# Mutating a minibinder against a Bacteroidales MBL fold metallo-hydrolase

The starting design is a 69-residue minibinder that lays its fourth strand alongside a strand of the target, an MBL fold metallo-hydrolase from Bacteroidales. Its helices rest against a neighboring target loop.

Target: MTKVTYLDHSGFALTTPQAILVFDYFRDPSHSLEKLLDHNKELPVVFFASHRHPDHYNSMIFNLAQNHERVYVLSNDIVIQQLHKGVSVAAMSKGDVLEDLPGGIKVKAFGSTDEGISFMVTTADGTTIFHAGDLNDWHWKDSSTEREVQKAENDFKVIVNRIKSEYPAIDIAMFPVDPRQGSDFARGATIFLEEIKVKDFFPMHFQGEHSEACDFALYVPADATSCHCLATPGESITL

Starting design: MERSLANLDVEVRNGRLIIRQKGEPPDSAATFFLRNAPRQVAALSANPELAEDLLEVQQIVEEERARQR

The two are predicted to dock like this:
Amino acid sequence: MTKVTYLDHSGFALTTPQAILVFDYFRDPSHSLEKLLDHNKELPVVFFASHRHPDHYNSMIFNLAQNHERVYVLSNDIVIQQLHKGVSVAAMSKGDVLEDLPGGIKVKAFGSTDEGISFMVTTADGTTIFHAGDLNDWHWKDSSTEREVQKAENDFKVIVNRIKSEYPAIDIAMFPVDPRQGSDFARGATIFLEEIKVKDFFPMHFQGEHSEACDFALYVPADATSCHCLATPGESITL
Amino acid sequence: MERSLANLDVEVRNGRLIIRQKGEPPDSAATFFLRNAPRQVAALSANPELAEDLLEVQQIVEEERARQR
């Protein structure tokens, strides 16, 4: 069983039997991660940061979970300025694999459409959990030339095809659906779900435009994919 | 390869650079993939307590990357 808790922005905490996985921590305004950590003191914590921008990486993560075994898995575009005592830190680029994480957890880094990476995590029981970071079809078609739109989409599709070749089916995916992109803002999520069979899909990165981003769920073919729009910090679902 | 420096224990294994501070728990480490390591080691070298060791780590990384070409 996996409990998925929305923290803020692209930040999620996944509570599994083996570990707490914290992706792209920005803030914890509902104190939900704080409570999860207090209630699960025997679980190790693995922090993931996909990108160096502050809404995906907050160095406060090194001050969290002080009473837990902790490992930090960071995109290589995040530069580690000190060795952190008592903890393990790893830096990854696309294609890198780590297999000896706490709780029998494995992670493979896939690319992004800019700097940073996306994470494919496999738990000890074989559950696959994908966090896209900023991976998306960032076409911005209302303010871009047709050539720029096509290039953005082609670059995105190359990465999706790479993921599909190894993971044609994924159990849990957290992926950007950002209405601020304007026209066709869900194009990236649509392509992703057409190419890869996702059981449970979680929109993210909607920055206060949750109503429009959550309407995306109405367009998802419901017979294969459950779309869960967790829009309020602290909102959770157990899968 | 393994090397014990003044303040660091260094291992290169399976394309990974693993750095541990002496006196820390055995599962405490910084892990970098060799193809990425020069940038990360350079940033860590700004730490004056480890600067001399990290210069030697930079040499180790250069040697190990050359062996993999």

All structures and binding effects here are model predictions, not experimental measurements. Each trial mutates the best design so far and is compared with it. Residues are the binder's unless identified as the target's.

## Aspartate in place of Phe33

Phe33, on the fourth strand, packs against the target's Asp96 and Leu98. What does aspartate do here?

Computed binding goes up, and the mutation is kept. Asp33 contacts the target's Asn76 and hydrogen-bonds to its Ser93, while Arg16 gains a salt bridge to its Asp96. This polar patch probably suits a small hydrogen-bond acceptor better than a ring.

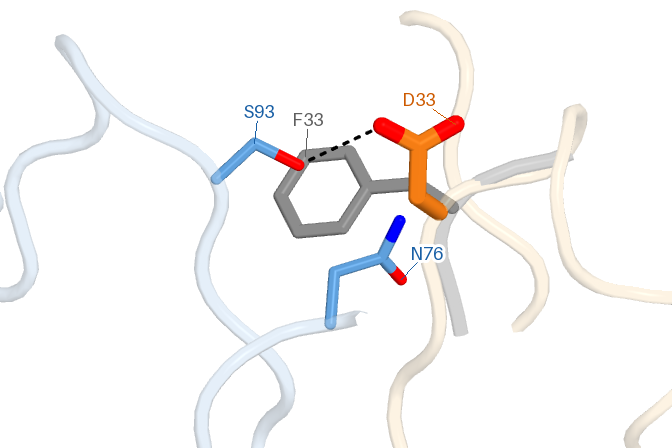
Aspartate in place of Phe33 by target Asn76 and Ser93, with the old binder laid onto the new pose (old side chain gray, new orange, target blue). The close-ups each come from a single predicted structure, whose polar contacts are dashed; the text follows the consensus of the predictions, so the two can differ.

## Alanine in place of Phe32 and Leu44

Phe32 contacts the target's Ile80, and Leu44, in the first helix, meets its Ile80, Gln82 and Leu83. How do two alanines compare?

The variant is far inferior by the score, with no reliable pose. Lost hydrophobic packing is a likely cause, though the two mutations cannot be separated.

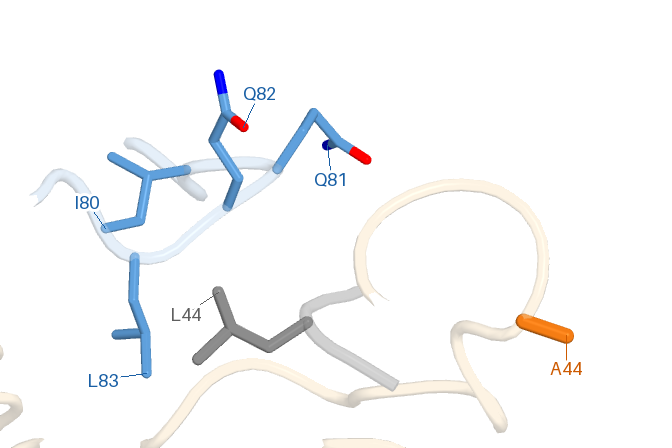
Alanine in place of Leu44, laid onto the earlier pose by target Ile80, Gln81, Gln82 and Leu83.

## Isoleucine in place of Leu50

Leu50, in the second helix, rests on the target's Leu83. What happens with its isomer, isoleucine?

Computed binding drops sharply, and the model cannot place the binder confidently. Branching nearer the backbone may suit the helix or its packing less well, but no contacts are available to show this.

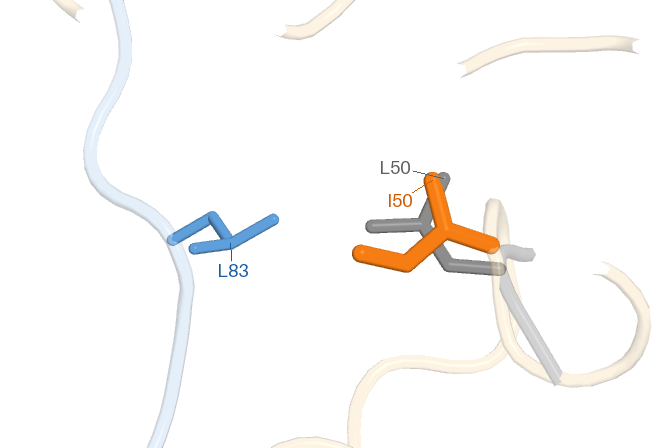
Isoleucine in place of Leu50, laid onto the earlier pose by target Leu83.

## Alanine in place of Arg16, glycine in place of Pro25

Arg16, on the third strand, bonds to the target's Ala91 backbone and pairs with its Asp96. Pro25, in a loop, grazes the target's Gly86. What follows from alanine and glycine?

Computed binding goes far down, leaving no dependable pose. Alanine cannot form the salt bridge and glycine may loosen the loop, so either could be responsible.

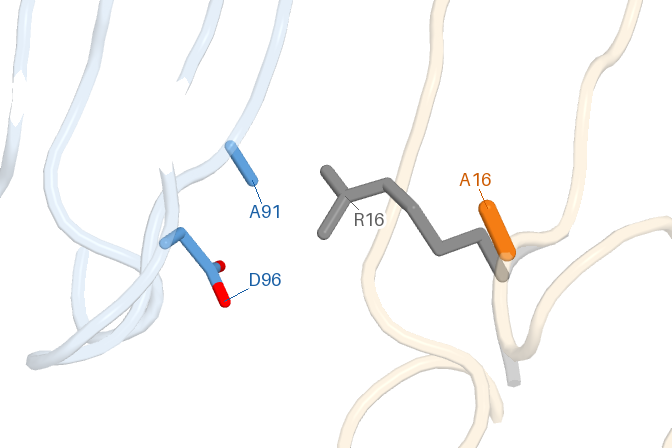
Alanine in place of Arg16, with target Ala91 and Asp96.

## Lysine in place of Glu24

The loop residue Glu24 lies against the target's Lys85 and hydrogen-bonds to its Gly86 backbone. What does reversing the charge do?

The design is inferior by the score. Lys24 finds no lasting contact, although Gln21 now touches the target's Lys85. Repulsion between the lysines is a plausible reason.

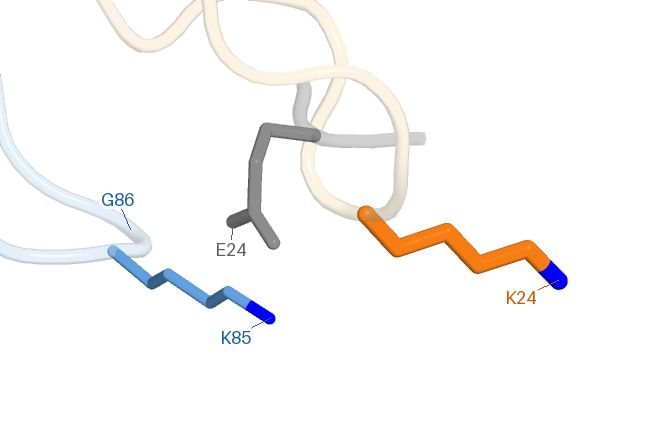
Lysine in place of Glu24, with target Lys85 and Gly86.

## Isoleucine in place of Ala29, threonine in place of Phe32

On the fourth strand, Ala29 pairs backbones with the target's Val89, and Phe32 contacts its Ile80. How do isoleucine and threonine fare?

Computed binding rises, and both mutations are carried forward. Ile29 pairs with the target's Val87 and Val89 and packs against its Ser88, while Thr32 only brushes its Ala91. Asp27 adds a backbone bond to the target's Val87 as Glu24 lets go. Both new residues are beta-branched and favor strands, which may steady the pairing.

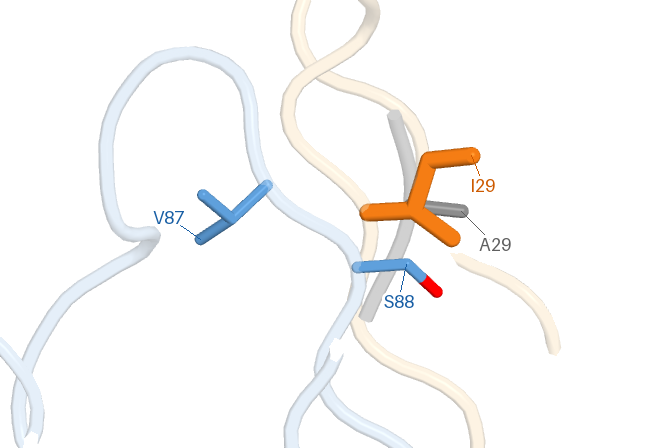
Isoleucine in place of Ala29, with target Val87 and Ser88.

## Phenylalanine in place of Thr31

Thr31 makes backbone hydrogen bonds with the target's Val89 and Ala91 and contacts its Ala90. What does a phenylalanine ring change?

By the score, the result is far inferior. Phe31 keeps those contacts and reaches the target's Leu98, but Arg16 and Asp27 each lose a hydrogen bond to the target's backbone. The ring may disturb its neighbors' fit.

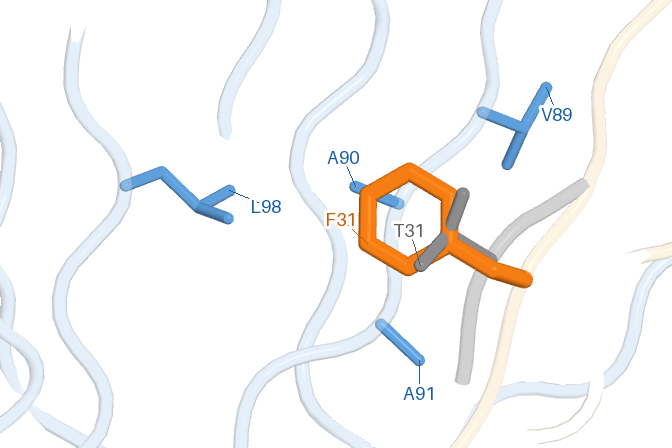
Phenylalanine in place of Thr31, with target Val89, Ala90, Ala91 and Leu98.

## Glycine in place of Leu44

Leu44 lies across the target's Ile80, Gln82 and Leu83. How does the helix respond to glycine?

Computed binding falls steeply, and no convincing pose emerges. Glycine removes the packing side chain and tends to destabilize helices, and both effects may contribute.

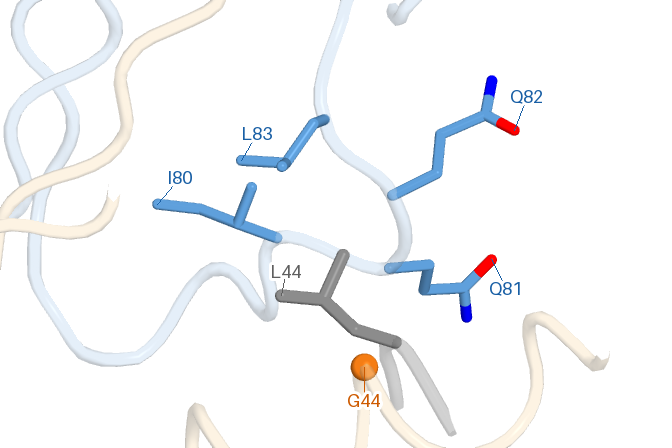
Glycine in place of Leu44, with target Ile80, Gln81, Gln82 and Leu83.

## Asparagine in place of Thr31

Thr31 sits in the strand pairing, against the target's Ala90. How does another small polar residue, asparagine, compare?

It is far inferior by the score, and its placement is uncertain. Asparagine favors strands less and, like phenylalanine, lacks threonine's compact, beta-branched shape, which may matter here.

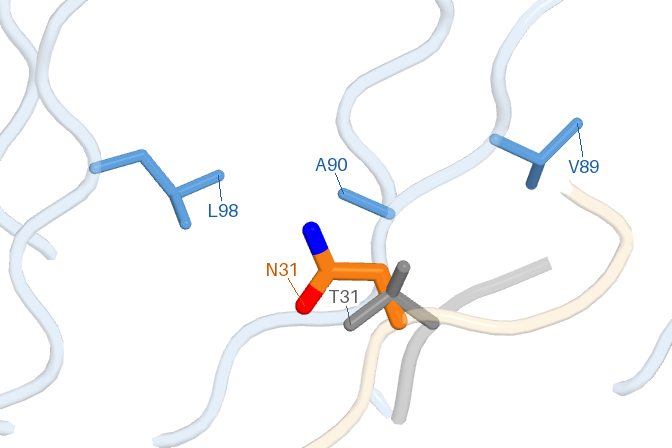
Asparagine in place of Thr31, with target Val89, Ala90 and Leu98.

## Methionine in place of Thr32, alanine in place of Asn36

Thr32 skims the target's Ala91, while Asn36, in the first helix, contacts its Asn76 and bonds to that residue's backbone. What do methionine and alanine bring?

Computed binding stays about level, and neither is kept. Met32 lightly touches the target's Ile80 and Ala91, and Ala36 grazes its Asn76. The lost hydrogen bond may be dispensable, or packing gained elsewhere may offset it.

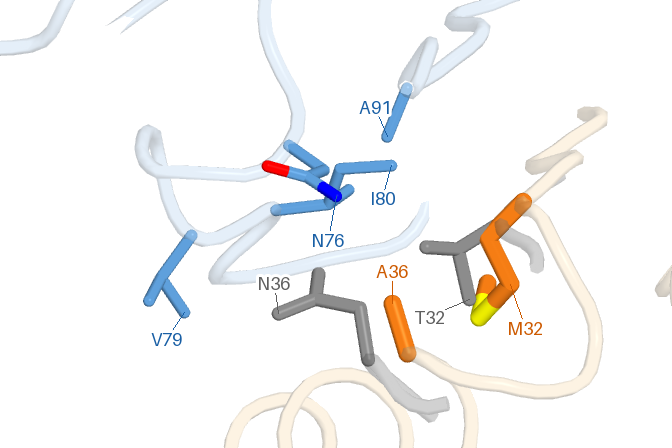
Methionine in place of Thr32 and alanine in place of Asn36, with target Asn76, Val79, Ile80 and Ala91.

## Tyrosine in place of Ile29, phenylalanine in place of Asp33

Ile29 pairs with the target's Val87 and Val89 and contacts its Ser88. Asp33 bonds to the target's Ser93, close to its like-charged Asp96. What comes of two aromatic residues?

Computed binding goes down by a wide margin. Tyr29 loses the pairing with the target's Val89, and Phe33 returns to its Asp96 and Leu98. Arg16 loses its salt bridge, although Arg35 forms one. Phe33 may displace Arg16, consistent with the first trial, but tyrosine could also contribute.

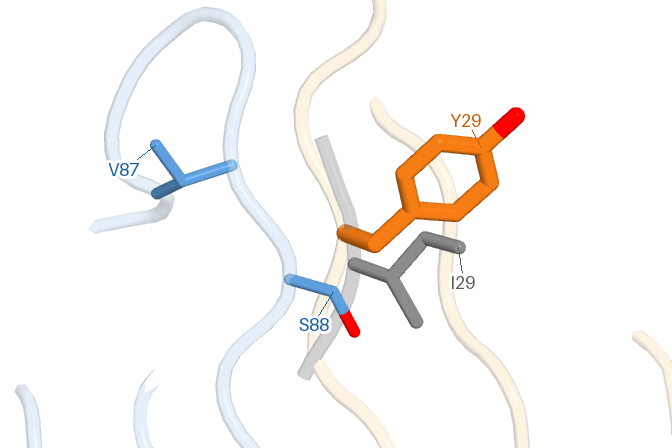
Tyrosine in place of Ile29, with target Val87 and Ser88.

## Valine in place of Ala30, leucine in place of Gln40

Ala30, on the fourth strand, just reaches the target's Ile80, Leu83 and Val89. Gln40, in the first helix, contacts its Val79 and bonds to its Ile80 backbone. How do valine and leucine perform?

The pair is superior by the score and becomes the best design so far. Val30 packs against the target's Ile80 and Leu83, and Leu40 also meets its Ile80. Together they probably bury this hydrophobic patch better, outweighing the lost hydrogen bonds.

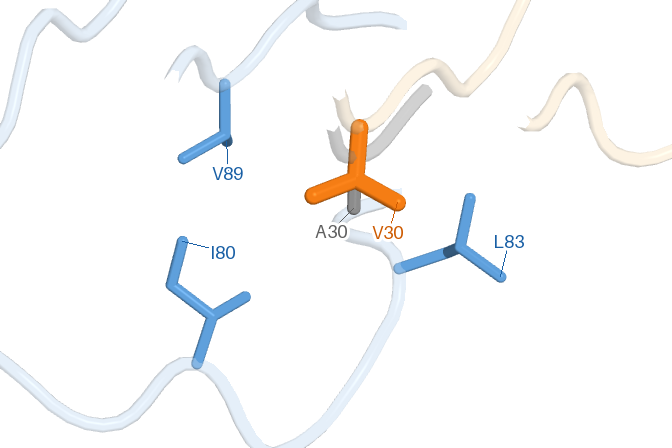
Valine in place of Ala30, with target Ile80, Leu83 and Val89.

## Glutamine in place of Arg35

Arg35, in a loop, makes glancing contact with the target's Ser93 and Lys94. What is the effect of neutral glutamine?

Computed binding is essentially unchanged, and arginine stays. Gln35 has no persistent contact, suggesting that this position now contributes little.

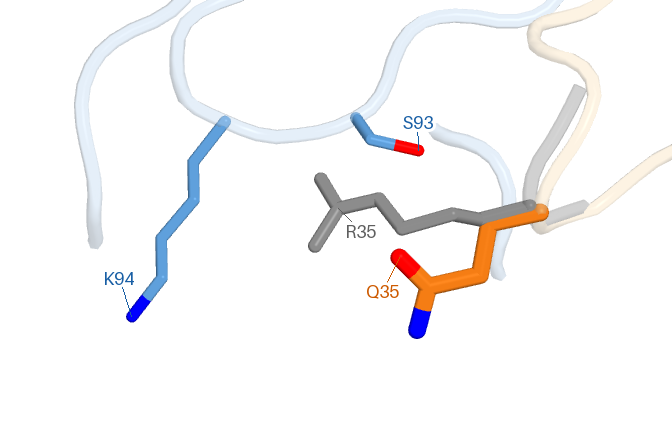
Glutamine in place of Arg35, with target Ser93 and Lys94.

## Valine in place of Thr31, leucine in place of Ala43

Thr31 pairs with the target's Val89 and Ala91, and Ala43, in the first helix, brushes its Val79, Ile80 and Gln81. What do valine and leucine do?

Computed binding declines heavily, with no trustworthy pose. Valine keeps threonine's shape without its hydroxyl, and leucine may crowd the target loop. Either could explain the decline.

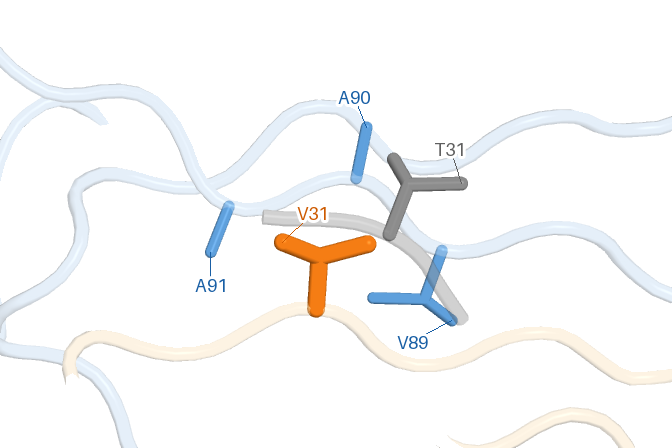
Valine in place of Thr31, with target Val89, Ala90 and Ala91.

## Tyrosine in place of Ile29

Ile29 still pairs with the target's Val87 and Val89 and rests on its Ser88. How does tyrosine fare alone?

The score ranks it far inferior. Tyr29 retains those contacts, but Pro26 leaves the target's Gly86 and Asp27 loses its bond to the target's Val87, while Glu24 regains its contacts. The ring may shift the preceding loop, though this only partly explains so large a drop.

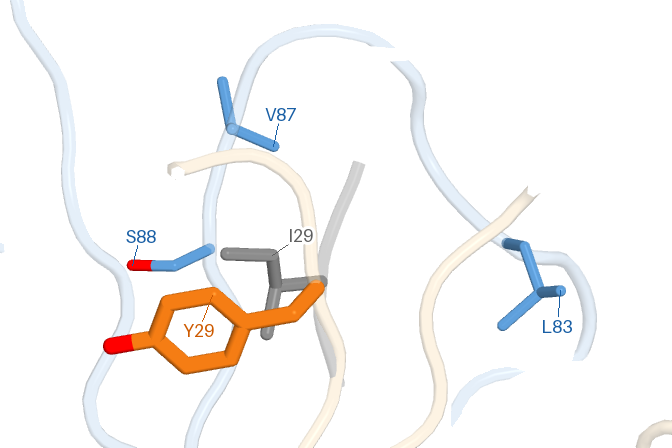
Tyrosine in place of Ile29, with target Leu83, Val87 and Ser88.

## Isoleucine in place of Arg16, phenylalanine in place of Thr32

Arg16 engages the target's Ala91 backbone, Asp96 and Leu98, while Thr32 grazes its Ala91. What results from isoleucine and phenylalanine?

Computed binding goes far down, and the pose is unresolved. Losing arginine's polar bonds is a plausible cause, but Phe32 might also crowd the newer Val30 and Leu40.

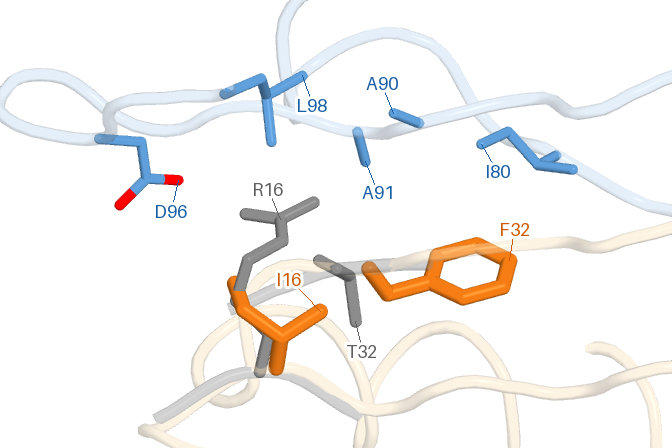
Isoleucine in place of Arg16 and phenylalanine in place of Thr32, laid onto the earlier pose by target Ile80, Ala90, Ala91, Asp96 and Leu98.

## What does this target want from a binder?

The best design overall carries Ile29, Val30, Thr32, Asp33 and Leu40. Its computed binding is far above the starting design's, and its interface is confidently predicted.

Final design: MERSLANLDVEVRNGRLIIRQKGEPPDSIVTTDLRNAPRLVAALSANPELAEDLLEVQQIVEEERARQR

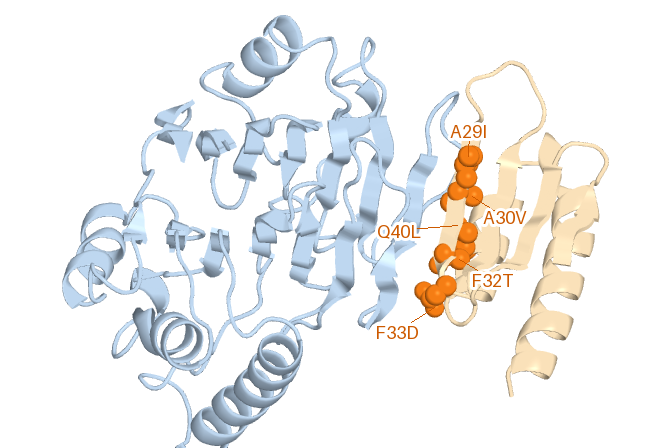
The final complex, with the target pale blue, the binder pale orange and side chains that differ from the start as orange spheres.

The predictions favor a compact, beta-branched strand, with Asp27, Ile29 and Thr31 pairing along the target's Val87, Val89 and Ala91. They favor hydrophobic Val30 and Leu40 over the target's Ile80, supported by leucines at 44 and 50. At the polar end, they favor Asp33 bonding to the target's Ser93 and Arg16 pairing with its Asp96, although Arg16 is only ever mutated alongside another residue. Positions 32, 35 and 36 appear more tolerant.

The predictions argue against rings at 29, 31 and 33, asparagine at 31, lysine at 24, glycine at 44 and isoleucine at 50.